User: An arginine juts from a loop beside the strands where a nanobody is modelled against the DUF1064 domain-containing protein of Ligilactobacillus pobuzihii.

The target is: MLDGYRFDSQQEASFYRQFIRGKCQQVSVHRPIRIIEPYQLGGTDCKGHDYKPDFVVIDQSGRGHLIDVKNSFTGYGVKADARLRFALIQSTQNQPVEVVIPRKGWFWLKIMDTKKKFEPIKMTSLDYDIHDYIGQ

The starting nanobody is: QVQLQESGGGLVQPGGSLRLSCAASGSISSDWFRGWYRQPPGKQREWVATIDDEGRIKYADSVKGRFAISRDNAKNTVYLQMNDLKPEDTAVYYCNARELLKPSWGQGTQVTVSS

Predicted starting complex, target first:
Amino acid sequence: MLDGYRFDSQQEASFYRQFIRGKCQQVSVHRPIRIIEPYQLGGTDCKGHDYKPDFVVIDQSGRGHLIDVKNSFTGYGVKADARLRFALIQSTQNQPVEVVIPRKGWFWLKIMDTKKKFEPIKMTSLDYDIHDYIGQ
Amino acid sequence: QVQLQESGGGLVQPGGSLRLSCAASGSISSDWFRGWYRQPPGKQREWVATIDDEGRIKYADSVKGRFAISRDNAKNTVYLQMNDLKPEDTAVYYCNARELLKPSWGQGTQVTVSS
Repeated sequence: MLDGYRFDSQQEASFYRQFIRGKCQQVSVHRPIRIIEPYQLGGTDCKGHDYKPDFVVIDQSGRGHLIDVKNSFTGYGVKADARLRFALIQSTQNQPVEVVIPRKGWFWLKIMDTKKKFEPIKMTSLDYDIHDYIGQ
Repeated sequence: QVQLQESGGGLVQPGGSLRLSCAASGSISSDWFRGWYRQPPGKQREWVATIDDEGRIKYADSVKGRFAISRDNAKNTVYLQMNDLKPEDTAVYYCNARELLKPSWGQGTQVTVSS
């Protein structure tokens, strides 16, 4: 455990250690976000559904980031159910999910589900505005 | 939409204390992060302290050990206890609340530290 957090993978722990720890105003780890409220289907109750990003971060400039750490951007790295959850949060809350692949001292950044191919970007810190890359 | 109202500012001598309050109208259960920021005269707004919905707290280095953020969910209110105040703490203090990651800001309360 690092700083009282439990990480699900070495990639998550690496991303936290390199880019979040001591470099952000705030972080939550594995924070569930409600993406589908519980609902009625005729007379029967149906469950709500959550999306759990790896990190929710307020960076040094006060910008918010939803971060999902992956090993790759391929179908093995980002499965169809993950892509659907990203699309739901992005469409219903207008909040990008920043998919990242950590390396030593830098990370790849990609927004999934864009119509025009989003080429991964090499980043060295979280101190960026995602809207510089996707528009306002 | 969350509306925020700061109070508790004023004039204080160096070494003194003030307690700022930030009342929110709306649901406190949607408070992801609450924070305090300040804008010194002629300078840009700077971060002071953040408290998350799990009670985790972070401070800017310039206020560590002197300021304490806390929250009272029953009153939808966040506080900033400011001790050992210095002239460089003079600023308009703003609170914020974030739904998901989008901030809402209060109108600000003036804190002046002067001998």

How do they meet?

Reply: That arginine is target R31, which forms a salt bridge with binder D53. Binder W32, F33, L100 and L101 cover a greasy patch around target I33, V56 and I58, while CDR2 and the framework meet target Q25 and Q26. Numbering is sequential along each chain, not by antibody convention. All structures and binding outcomes here are predictions, with no measured affinities behind them.

User: For the first round, does binding survive the binder mutations D31I+K58N intact?

Reply: Yes, and it is predicted to improve, making this the current lead. Binder K58 merely rests against target Q26, whereas N58 hydrogen-bonds to it and to the Q25 backbone. An amide plausibly suits this polar edge, though D31I, which still only grazes target R31, may contribute.

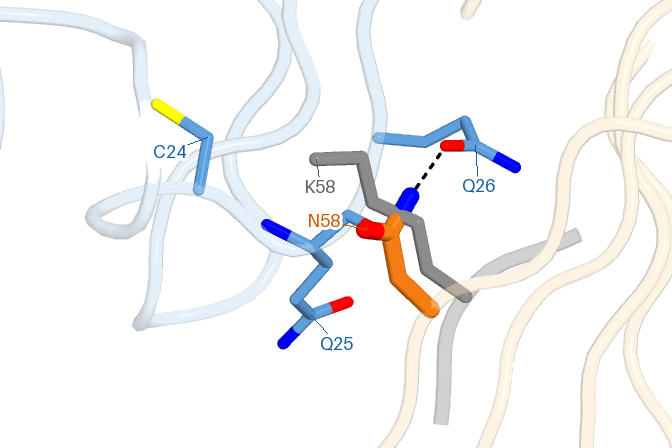
Binder K58N beside target C24, Q25 and Q26, with the old side chain gray, the new orange and target residues blue. In every panel, a dashed line is a polar contact in that particular model; the text counts only contacts that most of the models share.

User: Compare D53F+R56A+L100M with the current lead. Which binds more tightly?

Reply: The lead is predicted to. Binder F53 replaces the salt bridge to target R31 with simple packing, A56 loses side-chain contacts with target D3 and Y5, and M100 slips off target I33. Any of these could matter.

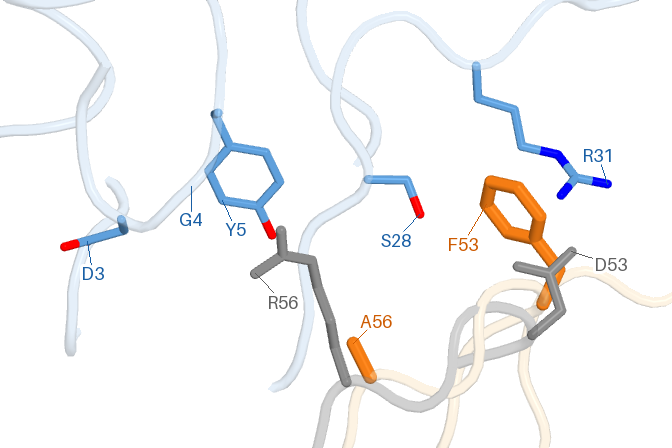
Binder R56A and D53F with target D3, Y5 and R31.

User: Say what F33Y+R56Y+R98W does to the interaction.

Reply: Nothing notable is predicted, so the lead stays. Binder Y33 leaves target V56 but hydrogen-bonds to S28, and binder Y56 keeps only its backbone bond to target Q26. Binder W98 still covers target I58 without arginine's bond to the G62 backbone, suggesting that bond is dispensable.

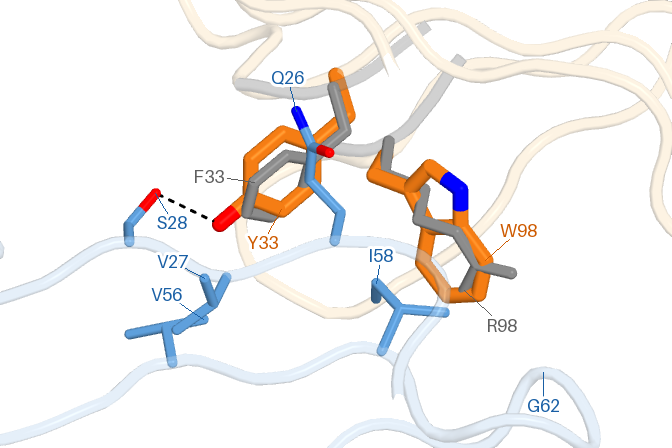
Binder F33Y and R98W near target S28, V56, I58 and G62.

User: Does binding withstand D52Q+L101P?

Reply: No, it is predicted to weaken sharply, with no reliable binding arrangement. In the lead, binder D52 touches target Q26, and L101 nestles among target V56, G64, H65, L66 and Q95. Proline could distort CDR3, but its effect is not isolated.

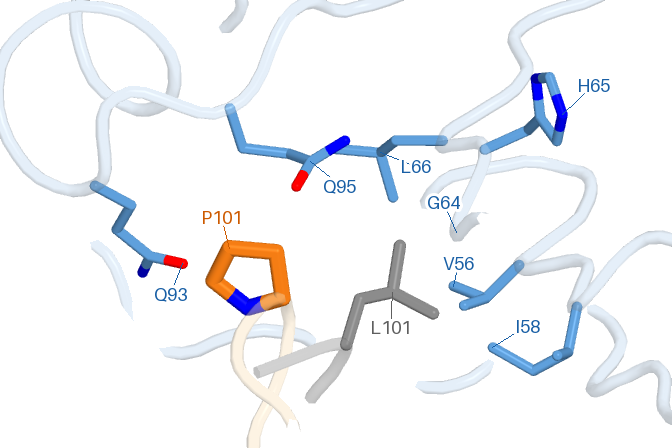
Binder L101P near target V56, G64, H65 and L66.

User: Which binds more tightly, F33L+R56F+N58S or the lead?

Reply: Neither; they look equivalent in the predictions. Binder L33 covers less than phenylalanine, but neighbouring W32 picks up target Q26, S28 and I58, perhaps compensating. Binder F56 still lies against target Y5, and S58 preserves asparagine's hydrogen bonds.

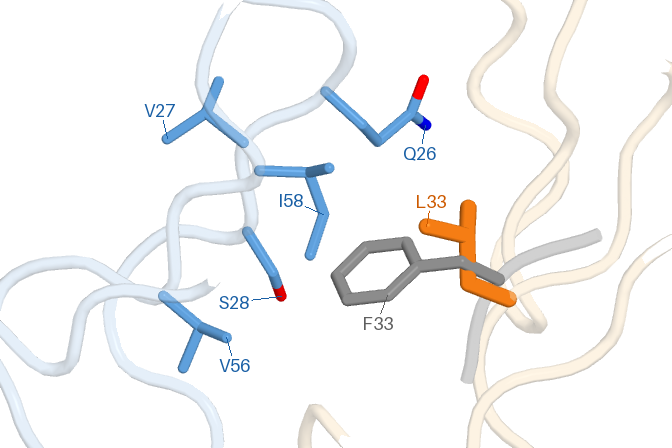
Binder F33L with target Q26, S28, V56 and I58.

User: What does I28V+K102R do?

Reply: It tightens the predicted interaction and becomes the current lead. Neither position holds a steady contact before or after. Binder L100 newly reaches target V56, so the loops may settle differently, but the contacts offer little explanation.

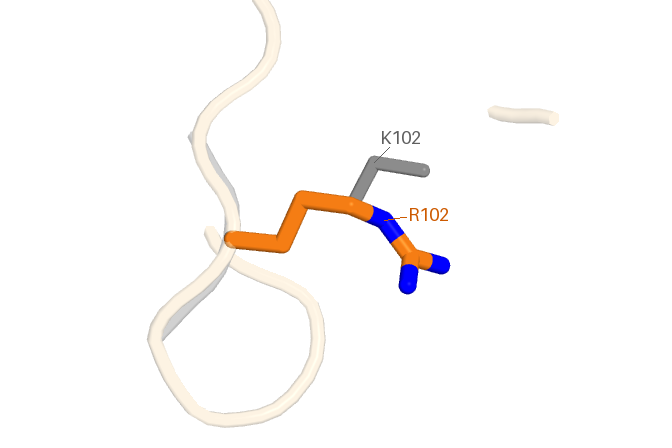
Binder K102R, with no target residue close enough to draw.

User: Does binding survive D53G+L101F?

Reply: No, the predicted loss is large. Binder G53 abandons the salt bridge to target R31. Binder F101 touches more than leucine does, adding target I58 and L66, yet L100 leaves target V56. Extra bulk apparently cannot replace the charge pair, and may itself crowd the loop.

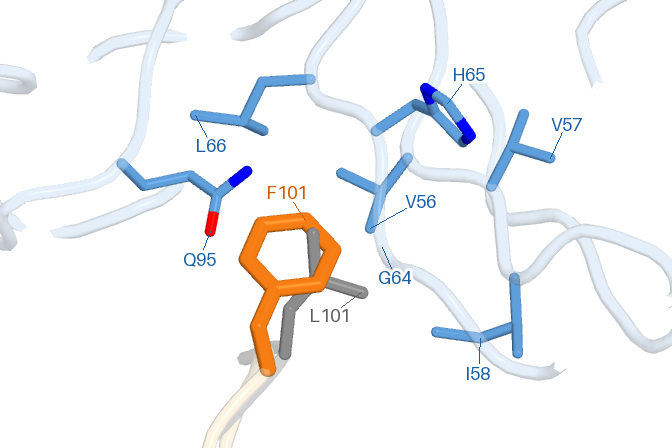
Binder L101F among target V56, I58, H65 and L66.

User: How does W32Y+F33Y+R98L compare with the lead?

Reply: The lead is predicted to bind far more tightly. Binder Y32 keeps target R31 but loses tryptophan's reach to I33 and V56. Binder Y33 drops target S28, and L98 loses the bond to target G62. Since F33Y is tolerated earlier, suspicion falls more on the other mutations.

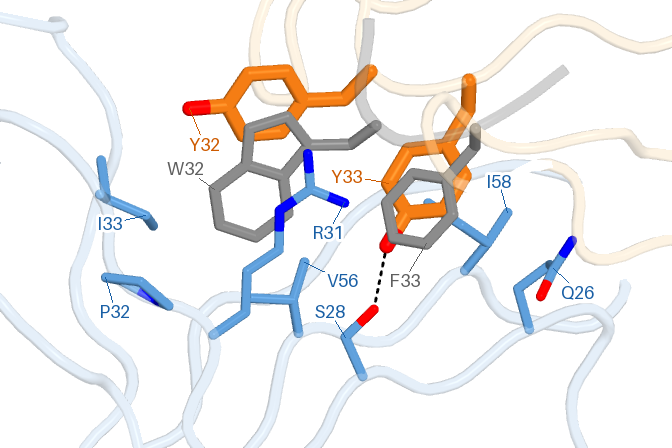
Binder F33Y and W32Y near target S28, R31, I33 and V56.

User: Say what R98H+L101M does.

Reply: It greatly loosens the predicted interaction. Binder H98 retains target I58 and the G62 backbone bond, and M101 keeps leucine's partners, so the contacts do not explain the drop.

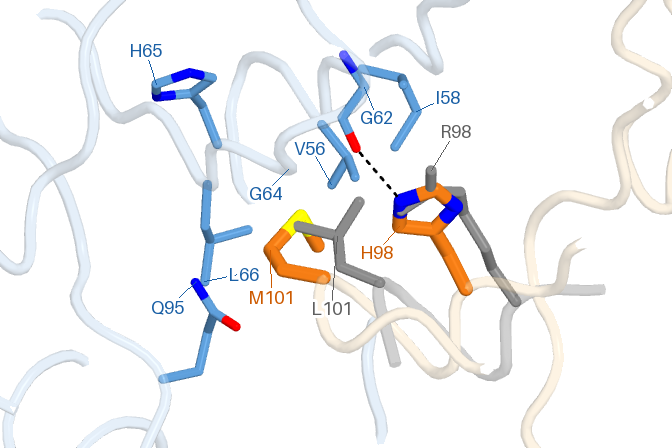
Binder L101M and R98H with target V56, I58, G62 and H65.

User: Does binding come through F33G+D53Y+R98F intact?

Reply: No, predicted binding falls steeply, and no convincing complex emerges. Glycine removes the binder's ring from target V56 and I58, tyrosine cannot form the salt bridge to target R31, and phenylalanine cannot donate a hydrogen bond to target G62. Their separate costs are unknown.

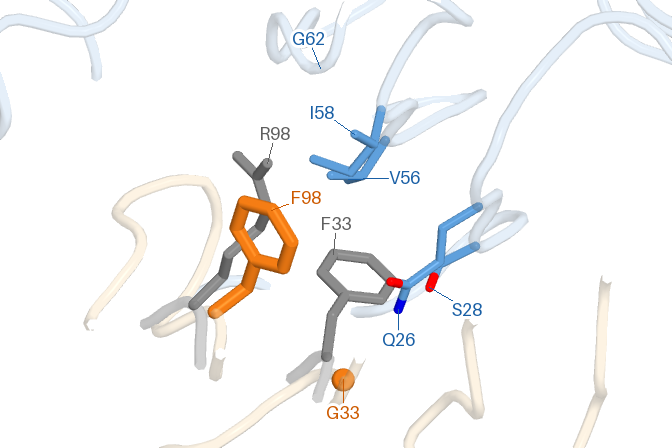
Binder F33G and R98F near target V56, I58 and G62.

User: Between I31E+W32Y+L100M and the lead, which holds tighter?

Reply: The lead, by a wide predicted margin; the variant has no dependable placement. In the lead, binder I31 only brushes target R31, while W32 and L100 both cover target I33 and V56. Changing both may undo that shared hydrophobic packing.

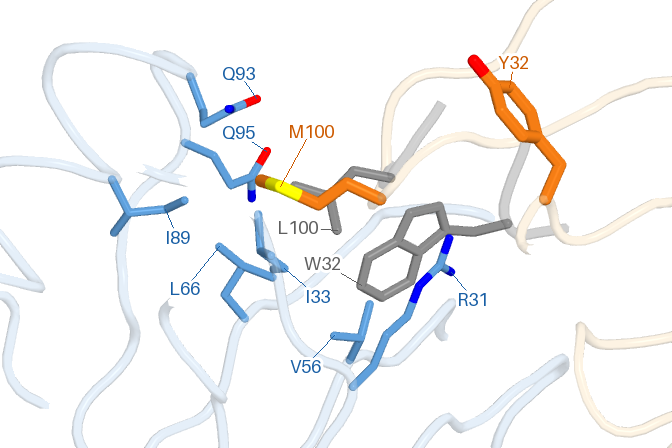
Binder L100M and W32Y near target R31, I33, V56 and L66.

User: What is the effect of G55D+I57A+P103E?

Reply: The predicted interaction tightens, and these mutations carry forward into the current lead. None of the new residues steadily touches the target, and binder A57 gives up a faint contact with target Q26. However, binder F33 gains target V27, and binder T50 bonds to the target's Q25 backbone, suggesting an indirect improvement in fit.

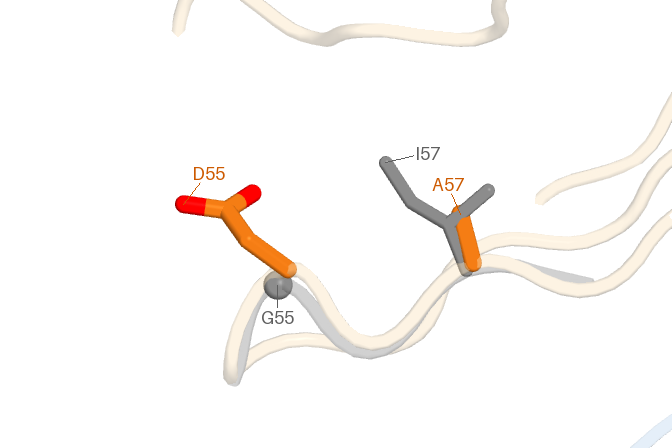
Binder I57A and G55D, with no target residue near enough to show.

User: Does binding survive N58T+R98Q?

Reply: No, it is predicted to weaken greatly. Binder T58 keeps the bond to target Q25's backbone but loses Q26, and Q98 keeps target I58 but loses G62. Binder F33 and L101 also leave target V56, so the disturbance seems to reach the hydrophobic centre.

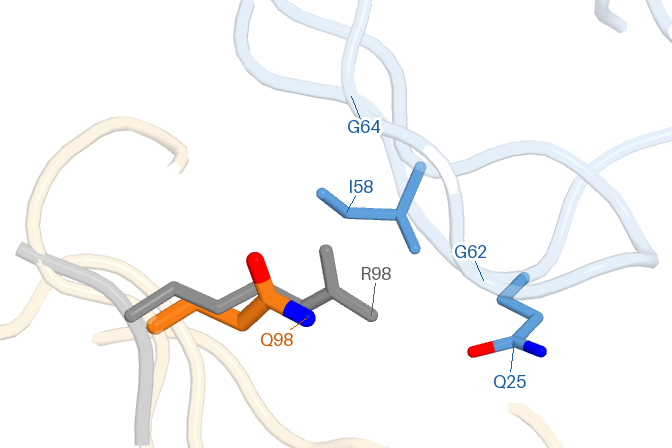
Binder R98Q near target Q25, I58, G62 and G64.

User: Which binds more tightly, N58H+R98L or the lead?

Reply: Predictions strongly favor the lead, and the variant finds no trustworthy pose. Histidine may fit poorly where binder N58 bonds to target Q25 and Q26. Leucine, replacing binder R98 over target I58, appears in an earlier steep decline too, though never alone.

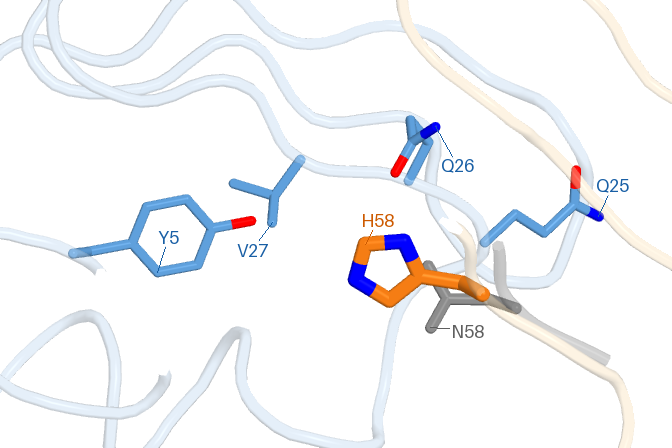
Binder N58H beside target Y5, Q25, Q26 and V27.

User: Say what I51V+E103S does.

Reply: It loosens the predicted interaction. Binder position 51 skims target Q26 either way, and position 103 makes no steady contact. Binder T50 even gains a hydrogen bond to target Q26, and L101 reaches target L66, leaving the decline unexplained.

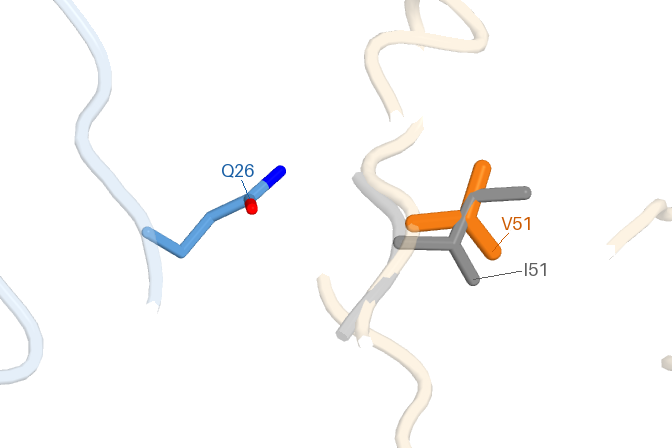
Binder I51V next to target Q26.

User: Does binding hold up under I51W+R98Y+L100I?

Reply: No, it is predicted to be far weaker, without a credible docked arrangement. Tryptophan adds bulk to a binder position that hardly meets the target, and tyrosine replaces the arginine over target I58. Isoleucine branches earlier than binder L100 and may sit badly against target I33, V56 and Q93.

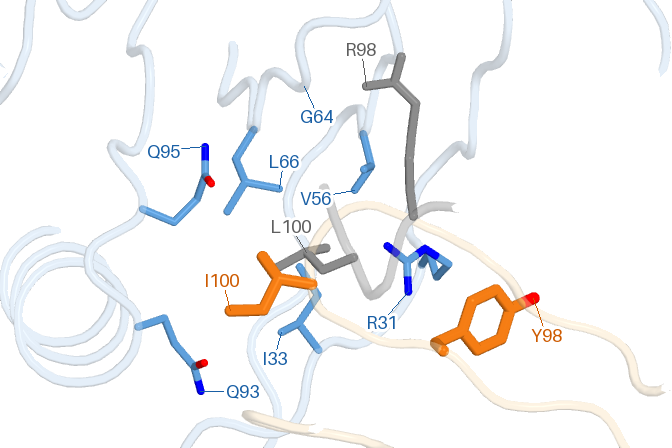
Binder L100I and R98Y near target I33, V56 and Q93.

User: Compare R56N+R98W with the lead.

Reply: They look equivalent in predicted binding, so the lead stands. Binder N56 loses target Y5 but keeps the backbone bond to Q26, which needs no particular side chain. Binder W98 lies against target I58 and G62, its broad ring perhaps making up for arginine's hydrogen bond.

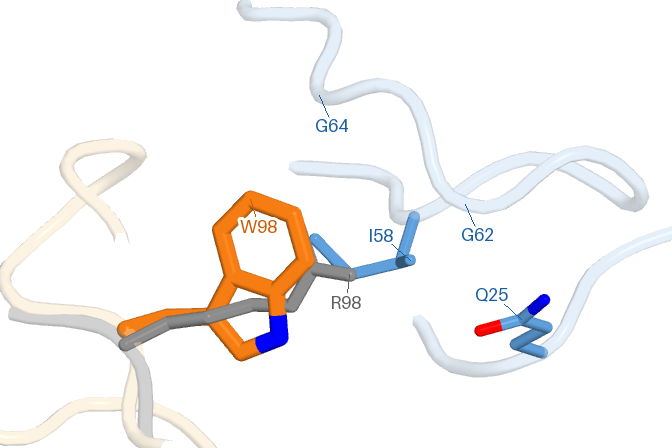
Binder R98W with target Q25, I58, G62 and G64.

User: Which design is best overall?

Reply: The current lead, carrying I28V+D31I+G55D+I57A+K58N+K102R+P103E, is predicted to bind far better than the start, with a confidently modelled interface.

Its sequence is: QVQLQESGGGLVQPGGSLRLSCAASGSVSSIWFRGWYRQPPGKQREWVATIDDEDRANYADSVKGRFAISRDNAKNTVYLQMNDLKPEDTAVYYCNARELLRESWGQGTQVTVSS

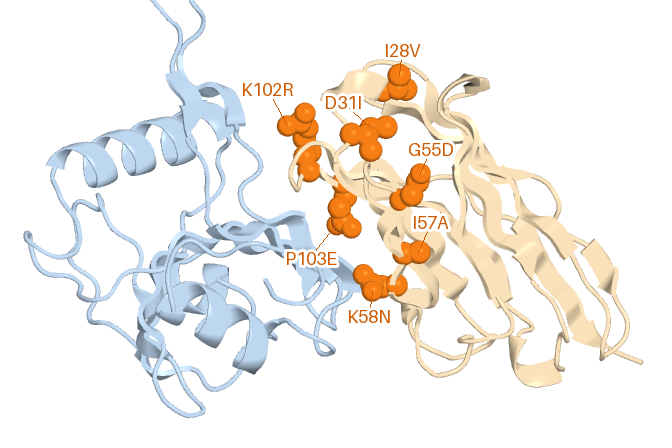
The final complex, target pale blue and binder pale orange, with side chains that differ from the start as orange spheres.

User: What does this target want from a binder?

Reply: The predictions favor hydrophobic cover over target I33, V56 and I58, supplied by binder W32, F33, L100 and L101. Position 33 can accept tyrosine or leucine in some combinations, whereas every variant changing the other three fares worse. Binder position 98 suits arginine or tryptophan, both large enough to span target I58 and G62.

At the polar edges, they favor binder D53 opposite target R31, and asparagine or serine at binder position 58 for target Q25 and Q26, supported by binder Y37, W47 and T50. Binder position 56 bonds through its backbone and tolerates varied side chains.

Because mutations always come in groups, individual verdicts remain inferences. Still, the predictions discourage removing the binder's acid at 53, shrinking W32, replacing either CDR3 leucine, or putting leucine, histidine, glutamine, phenylalanine or tyrosine at 98.